The binder covers a stretch of strand surface on a DUF4251 domain-containing protein from Ferruginibacter, along with neighboring loops and the side of a helix. Aromatic, amide and charged side chains share this surface.

Target sequence, possibly one domain of the protein: MKAIKNLCPFLLFFSLIAFNLQVANAQKTKTAKTEIIKNLIDSQRYVFHAQYVMPANGSQRFLTSDYLVTVLKDSVISDLPFFGRAYSAPMNPTDGGIKFTSTNFWYKLENKKKGGWDIIIKPKDAPDVQQFALSVFENGNASLQVISINRQPISFNGYVEGIKKNKAD

Starting binder, a 63-residue minibinder: SPNERELARLKAERRALFAAIIAAYERGPSPETEELLDELYDMMADVNFAISQAELRIEEEQQ

A model of the two together, with the target as the first chain:
Amino acid sequence: MKAIKNLCPFLLFFSLIAFNLQVANAQKTKTAKTEIIKNLIDSQRYVFHAQYVMPANGSQRFLTSDYLVTVLKDSVISDLPFFGRAYSAPMNPTDGGIKFTSTNFWYKLENKKKGGWDIIIKPKDAPDVQQFALSVFENGNASLQVISINRQPISFNGYVEGIKKNKAD
Amino acid sequence: SPNERELARLKAERRALFAAIIAAYERGPSPETEELLDELYDMMADVNFAISQAELRIEEEQQ
């Protein structure tokens, strides 16, 4: 009985959230959503939205600003934060984020057996980034691991969506 | 517009989901917490998708 008291407020909060999300009806089947995500990945024209960051030496943090990686056939545009240890003296006078535009990169897409996609991006013209490893689930959830030359590895969780046509800023 | 009101509602729901995920994470690792987080991340995927679709509808209204 008393152990249930400690869980009650949390379960009630969770139940209210689940109830509200059920009312957001008119959703297509999960199959239709999966096909939309598949088309984004297959076309190599998508955006990764970072919502959470997991630094190598810290706790998960929630991101309140739009941090994006845009992936196109011809370019990868990264605008991500960085939290963690840099291995060399800071050389960038403005910001220590993971920010670049690459137009020369290696790209590999693999379909996962259980569904979803693994994507490896290796920029050849980015100053510090060795690799982006992006894992995308059929529901659009995604995780990104960034391997850097001069900084600790860092991971992000978020989702993949299509590129917006106008009013980017 | 109805789409803009729906977008605002969905963003409020997303903020509530973030709070629930933080609360689940603060309980620490356990089989129960992992199952709860899996469900919350699935719900987050649904709300993120709905937000993305609402944004597209608003974009079409402005053409």

The target's strands present Gln51, Tyr52, Met54, Phe62, Phe137, Asn141, Asn157, Tyr159 and Glu161. Its loops add Gln60, Asn139 and Lys164, and a helix supplies Lys33, Ile36 and Ile37. Two binder helices face them.

None of these binders has been made or tested; all structures and binding effects are computed. Each trial changes the baseline, the best binder so far.

## Trial 1

Problem: Binder Tyr41 touches target Tyr52 and hydrogen-bonds to Gln60 and, through backbone, Asn141. Binder Ala45 rests on target Asn139, while position 50 has no lasting contact. What comes of changing tyrosine 41 to phenylalanine, alanine 45 to glycine and alanine 50 to aspartate?

Solution: The set is predicted to be beneficial and becomes the baseline. Binder Phe41 keeps only the Tyr52 contact, Gly45 grazes the target, and Asp50 stays clear. The pose shifts: binder Asp46 gains a hydrogen bond to target Asn139, Ser52 gains a backbone hydrogen bond with Lys164, and Phe49 reaches Ile37. Smaller side chains may allow this reseating.

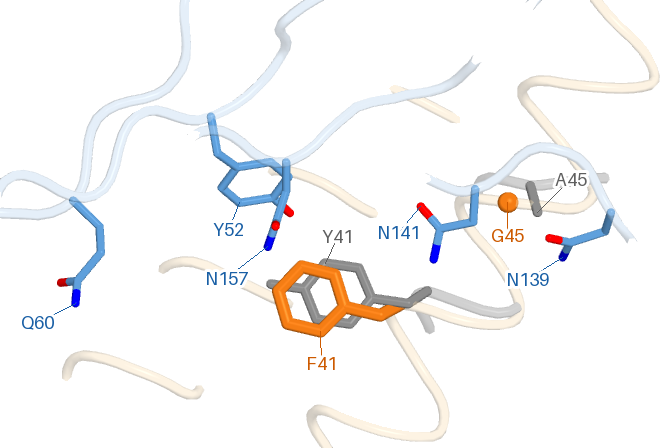
Tyrosine 41 to phenylalanine and alanine 45 to glycine, with old side chains gray, new ones orange, and target residues including Tyr52, Gln60 and Asn139 blue. In every panel, a dashed line is a polar contact in that particular model; a bond that most other predictions lack is treated as absent in the text.

## Trial 2

Problem: Binder Arg14 skims target Gln51 and Tyr159, and Phe41 lies against Tyr52. Binder Asn48 hydrogen-bonds to Gln51 and touches Tyr159. How do arginine 14 to lysine, phenylalanine 41 to asparagine and asparagine 48 to aspartate fare?

Solution: They are computed to be strongly unfavorable, and no reliable complex emerges. Losing the ring at 41 and the amide's hydrogen-bond donor at 48 could both contribute.

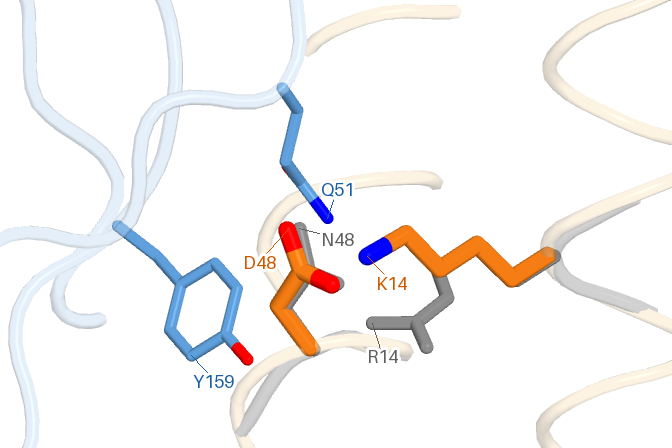
Asparagine 48 to aspartate and arginine 14 to lysine, overlaid on the baseline pose near target Gln51 and Tyr159.

## Trial 3

Problem: Binder Asp46 forms a salt bridge with target Lys33 and a hydrogen bond with Asn139. Binder Glu55 sits near the like-charged target Glu161. What follows from aspartate 46 to serine with glutamate 55 to aspartate?

Solution: Predicted binding is greatly diminished, and the binder's placement becomes uncertain. Serine may be too short to link both partners, though the effect of the shorter acid cannot be separated.

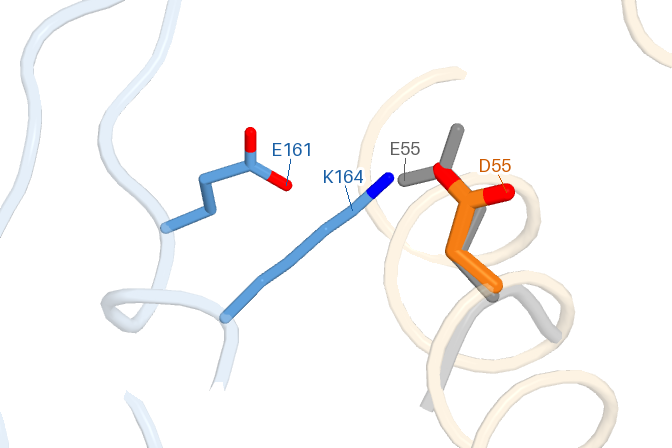
Glutamate 55 to aspartate beside target Glu161 and Lys164.

## Trial 4

Problem: Binder Met44 only brushes target Gln51 and Tyr52, and Glu55 neighbors target Glu161. What about methionine 44 to phenylalanine with glutamate 55 to aspartate?

Solution: This is a much poorer predicted binder, without a trustworthy pose. A rigid ring may fit badly where flexible methionine sits, but the shortened acid is also a suspect.

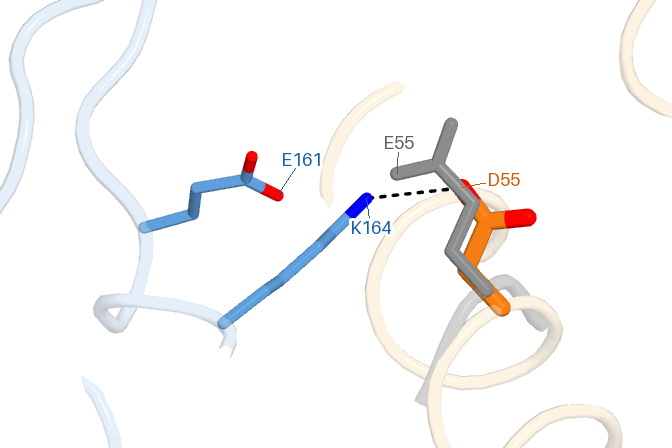
Glutamate 55 to aspartate, with target Glu161 and Lys164.

## Trial 5

Problem: On the first helix, binder Phe18 contacts target Gln51, Tyr52 and Phe62, and Ile22 touches Phe62. What happens on changing phenylalanine 18 to histidine and isoleucine 22 to methionine?

Solution: The pair is predicted to boost binding greatly and is carried forward. Binder His18 still lies against target Tyr52 and Phe62 and now hydrogen-bonds to Tyr52, which Met22 also reaches. Binder Phe41 adds target Asn157, while Glu59 loses a hydrogen bond to the Lys165 backbone. Histidine plausibly suits tyrosine because it offers both a flat ring and a polar partner, although methionine may share the credit.

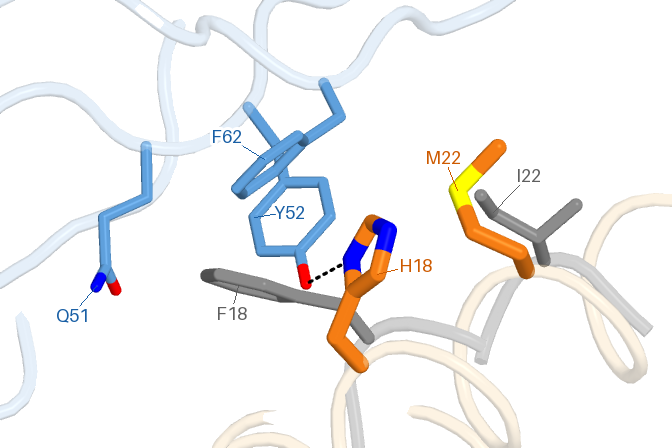
Phenylalanine 18 to histidine and isoleucine 22 to methionine around target Gln51, Tyr52 and Phe62.

## Trial 6

Problem: Binder Arg14 grazes target Gln51 and Tyr159, while Asp46 links target Lys33 and Asn139. What do arginine 14 to glutamine and aspartate 46 to asparagine do?

Solution: They are predicted to be neutral, so the baseline stays. Binder Gln14 remains peripheral, and Asn46 hydrogen-bonds to both target partners. Shape and hydrogen bonding seem to matter more than charge at 46.

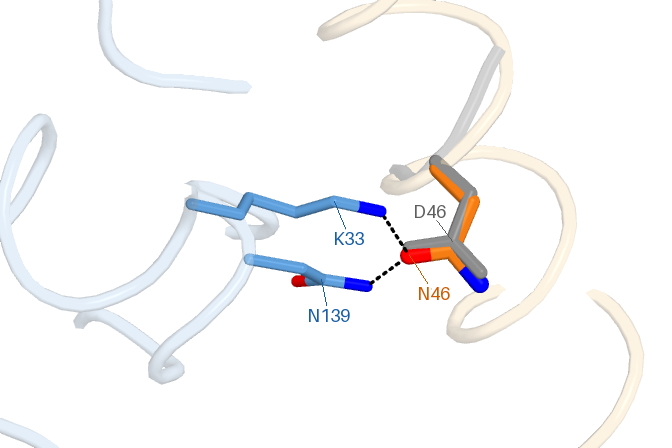
Aspartate 46 to asparagine with target Lys33 and Asn139.

## Trial 7

Problem: Binder Arg14 and Asn48 both lie near target Gln51 and Tyr159, with Asn48 hydrogen-bonded to Gln51. How does the binder respond to arginine 14 to isoleucine and asparagine 48 to lysine?

Solution: The combination is predicted to be highly deleterious. Binder Ile14 has no stable contact, and Lys48 keeps target Tyr159 but loses Gln51. Binder Tyr25 gains target Tyr52. Both replacements at 48 so far accompany large losses, suggesting that the compact amide matters.

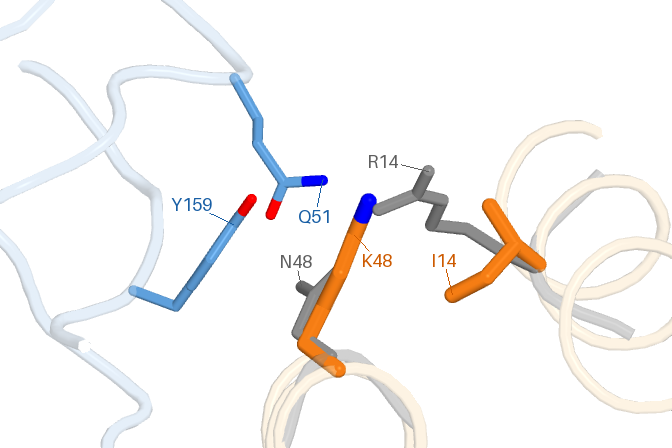
Asparagine 48 to lysine and arginine 14 to isoleucine near target Gln51 and Tyr159.

## Trial 8

Problem: Binder Asp46 links target Lys33 and Asn139, Phe49 covers Lys33, Ile36 and Ile37, and Ser52 hydrogen-bonds to Glu161. What results from aspartate 46 to serine, phenylalanine 49 to asparagine and serine 52 to asparagine?

Solution: The result is computed to be very unfavorable, with no dependable docking arrangement. Asparagine is probably a poor cover for two isoleucines, but three contacts are disturbed at once.

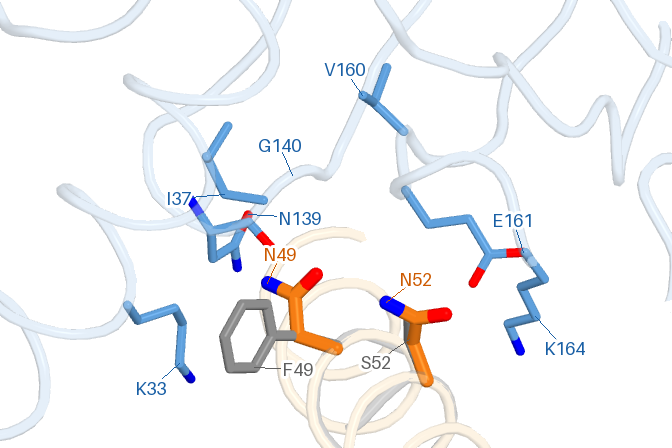
Phenylalanine 49 to asparagine and serine 52 to asparagine, superimposed on the baseline pose near target Lys33, Ile37 and Glu161.

## Trial 9

Problem: Binder Phe41 meets target Tyr52 and Asn157, Asp46 holds Lys33 and Asn139, and Phe49 leans on the target helix. What is the effect of phenylalanine 41 to lysine, aspartate 46 to asparagine and phenylalanine 49 to isoleucine?

Solution: Predicted binding drops sharply, and the complex cannot be placed with confidence. Since binder Asn46 is tolerated in trial 6, suspicion falls on losing one or both rings.

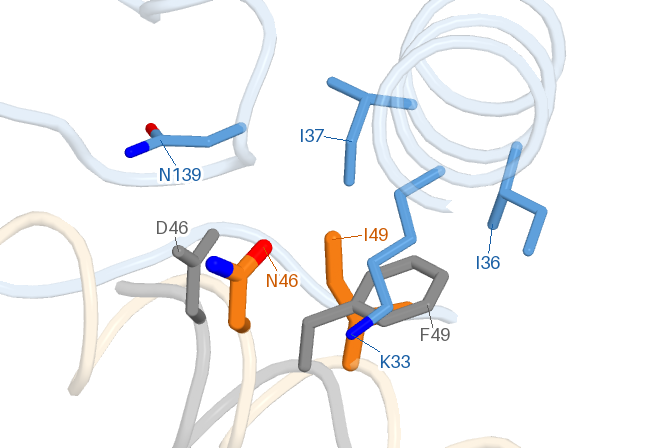
Phenylalanine 49 to isoleucine and aspartate 46 to asparagine beside target Lys33, Ile36, Ile37 and Asn139.

## Trial 10

Problem: Binder Ile21 rests against target Tyr52. Binder Glu55, near target Glu161, forms a salt bridge with Lys164 in this baseline. Where do isoleucine 21 to arginine and glutamate 55 to arginine lead?

Solution: They give a far poorer predicted binder. Binder Arg21 keeps target Tyr52 and hydrogen-bonds to Gln60, but Arg55 finds no steady partner. Binder Phe41 leaves Tyr52 for target Phe137 and Asn141. That rearrangement and the lost salt bridge may outweigh the new bonds.

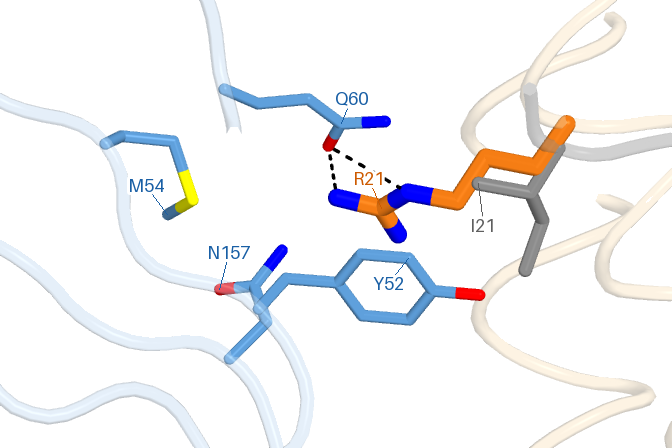
Isoleucine 21 to arginine among target Tyr52, Met54, Gln60 and Asn157.

## Trial 11

Problem: Binder Asn3 makes no lasting contact, His18 hydrogen-bonds to target Tyr52 and touches Phe62, and Tyr25 meets Gln60. What about asparagine 3 to aspartate, histidine 18 to lysine and tyrosine 25 to methionine?

Solution: These changes are predicted to diminish binding. Binder Asp3 stays clear, Lys18 keeps only target Phe62, and Met25 meets Tyr52. Binder Ile21 slides from Tyr52 to Phe62, and Phe41 loses target Asn157. Giving up histidine's ring and hydrogen bond is a plausible cost.

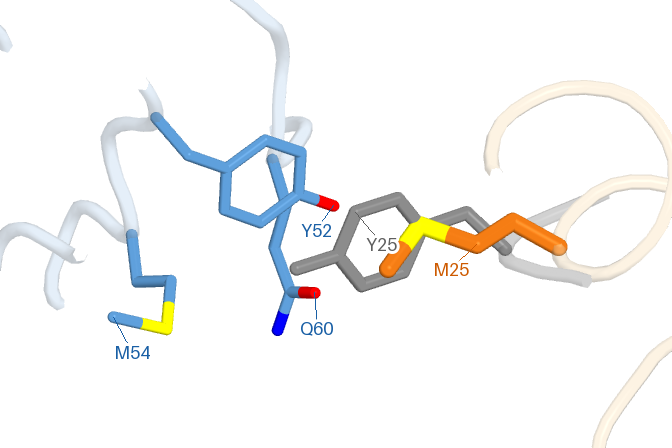
Tyrosine 25 to methionine near target Tyr52, Met54 and Gln60.

## Trial 12

Problem: Binder Met22 contacts target Tyr52, while Met44 just skims Gln51 and Tyr52. How do methionine 22 to phenylalanine and methionine 44 to phenylalanine perform?

Solution: Together they are predicted to be severely deleterious. Binder Phe22 loses steady contact. Phe44 presses against target Gln51 and Phe62, while binder His18 loses Tyr52 altogether. The added bulk may displace a more valuable interaction.

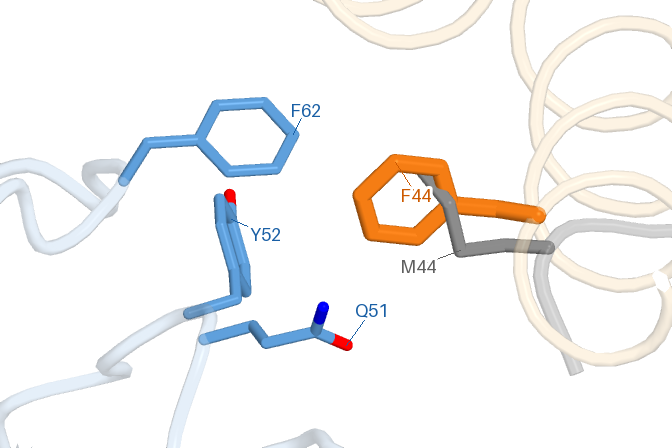
Methionine 44 to phenylalanine beside target Gln51, Tyr52 and Phe62.

## Trial 13

Problem: Binder Arg14 lightly touches target Gln51 and Tyr159, as Glu59 does Lys165 and Asn166. What comes of arginine 14 to aspartate and glutamate 59 to aspartate?

Solution: The variant is computed to be unfavorable. Binder Asp14 brushes target Gln51, and Asp59 brushes Lys167. Such faint contacts do not explain the loss.

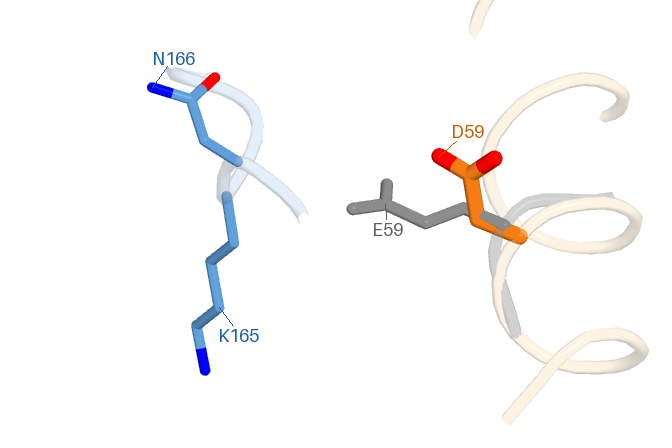
Glutamate 59 to aspartate near target Lys165 and Asn166.

## Trial 14

Problem: Binder Ile21 lies on target Tyr52, and Met44 grazes Gln51 and Tyr52. What happens with isoleucine 21 to methionine and methionine 44 to phenylalanine?

Solution: Binding is predicted to diminish greatly. Binder Phe44 again meets target Gln51 and Phe62. Binder Met21 and Phe41 both lose Tyr52, although Tyr25 gains it, and Asp42 loses a hydrogen bond to target Asn139. Phe44 now features in three large losses, which suggests crowding, though it is never tried alone.

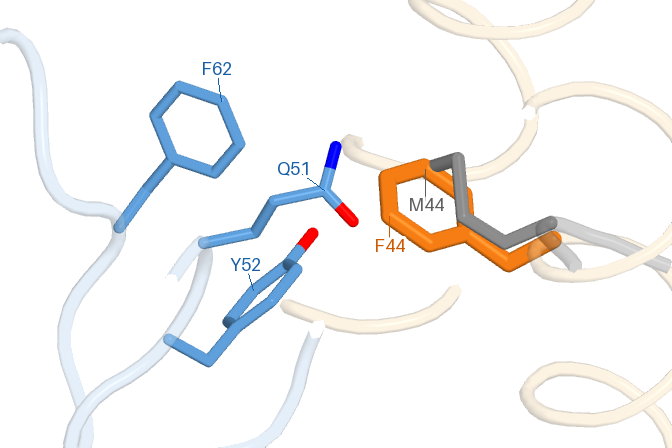
Methionine 44 to phenylalanine, with target Gln51, Tyr52 and Phe62.

## Trial 15

Problem: Binder Tyr25 touches target Gln60, and Asp38 has no regular partner. What follows from tyrosine 25 to phenylalanine and aspartate 38 to tyrosine?

Solution: This is a better predicted binder, and it becomes the baseline. Binder Phe25 spans target Tyr52, Met54 and Gln60, while Tyr38 reaches Phe137. Both changes probably bury more nonpolar surface, and their shares cannot be separated.

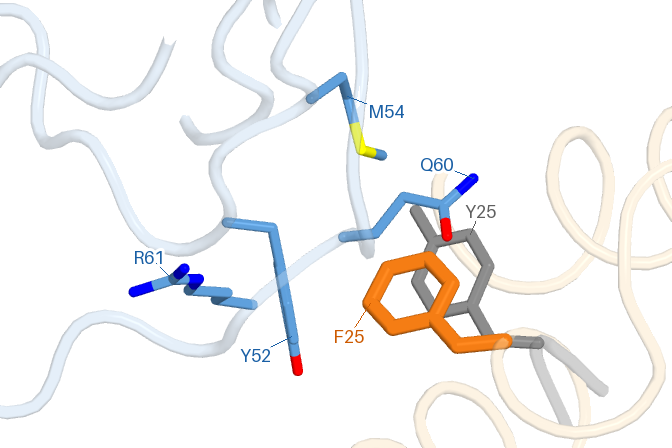
Tyrosine 25 to phenylalanine among target Tyr52, Met54, Gln60 and Arg61.

## Trial 16

Problem: Binder Gly45 sits lightly by target Asn139 and Asn141, Phe49 covers Lys33, Ile36 and Ile37, and Ser52 hydrogen-bonds to Glu161. How do glycine 45 to threonine, phenylalanine 49 to glutamate and serine 52 to aspartate fare?

Solution: They are computed to be strongly unfavorable, leaving no credible pose. Threonine could crowd the target, glutamate would face nonpolar isoleucines, and aspartate could repel target Glu161.

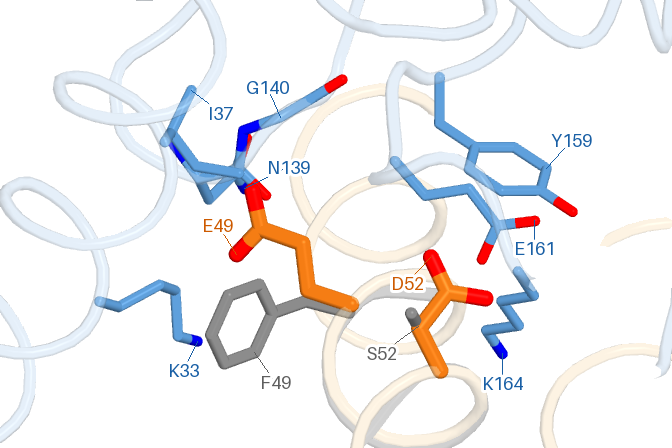
Phenylalanine 49 to glutamate and serine 52 to aspartate, overlaid on the baseline pose near target Lys33, Ile37 and Glu161.

## Trial 17

Problem: Binder Tyr38 contacts target Phe137, Glu55 pairs with Lys164 near Glu161, and Leu56 has no steady contact. What do tyrosine 38 to phenylalanine, glutamate 55 to aspartate and leucine 56 to aspartate do?

Solution: The trio is predicted to be neutral and is not carried forward. Binder Phe38 keeps target Phe137, so the hydroxyl appears dispensable. Binder Asp55 disengages, but Asp56 takes over the salt bridge to target Lys164, and Ser52 hydrogen-bonds to that lysine. This compensation may explain why Asp55 is tolerated here, unlike in trials 3 and 4.

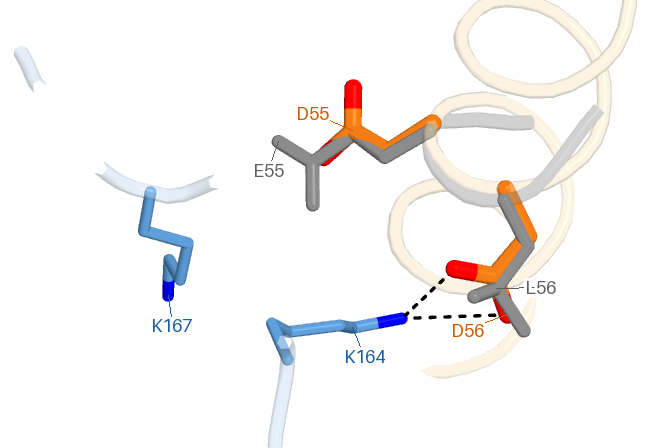
Glutamate 55 to aspartate and leucine 56 to aspartate near target Lys164 and Lys167.

## Trial 18

Problem: Binder Ile21 and Phe25 both touch target Tyr52, with Phe25 extending to Met54 and Gln60. Binder Gly45 skims target Asn139 and Asn141. What results from isoleucine 21 to glutamate, phenylalanine 25 to valine and glycine 45 to arginine?

Solution: The changes are predicted to be highly deleterious, and no reliable pose remains. They probably strip nonpolar cover from target Tyr52 while putting a long side chain where there is little room.

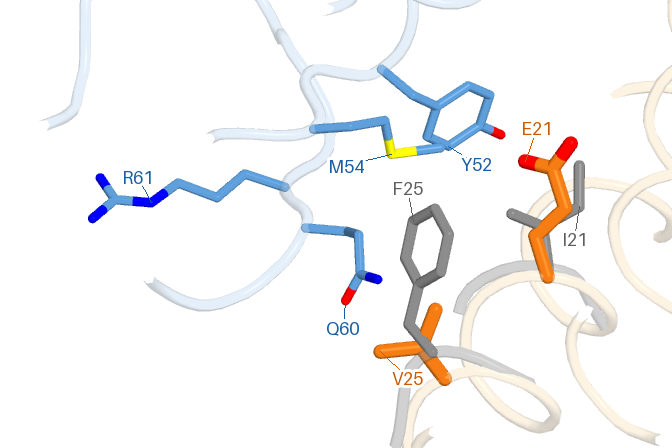
Phenylalanine 25 to valine and isoleucine 21 to glutamate, superimposed on the baseline pose near target Tyr52, Met54 and Gln60.

## What the target wants

The best design combines the changes of trials 1, 5 and 15. It is a far better predicted binder than the start, with a confidently modelled interface.

Final binder: SPNERELARLKAERRALHAAIMAAFERGPSPETEELLYELFDMMGDVNFDISQAELRIEEEQQ

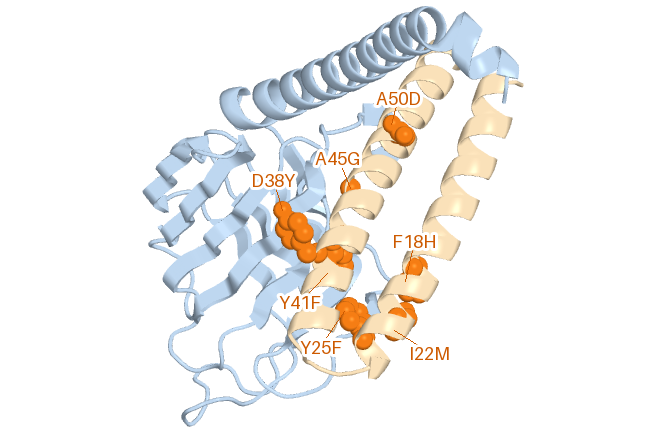
The final complex, with the target pale blue, the binder pale orange and side chains that differ from the start as orange spheres.

The predictions favor surrounding target Tyr52 with binder His18, which hydrogen-bonds to it, and nonpolar Ile21, Phe25 and Phe41, with flexible Met22 nearby. They also favor an aromatic ring at 38 for target Phe137 and phenylalanine at 49 for Lys33, Ile36 and Ile37.

The preferred polar contacts are compact: binder Asp42 to target Asn139, aspartate or asparagine at 46 to Lys33 and Asn139, Asn48 to Gln51, and Ser52 to Glu161. An acid at 55 or 56 can pair with target Lys164.

Because changes always come in groups, these preferences are inferences. The predictions argue against bulk at binder positions 44 and 45, charge at 21 or 48, serine at 46, and giving up the rings at 18, 25, 41 or 49.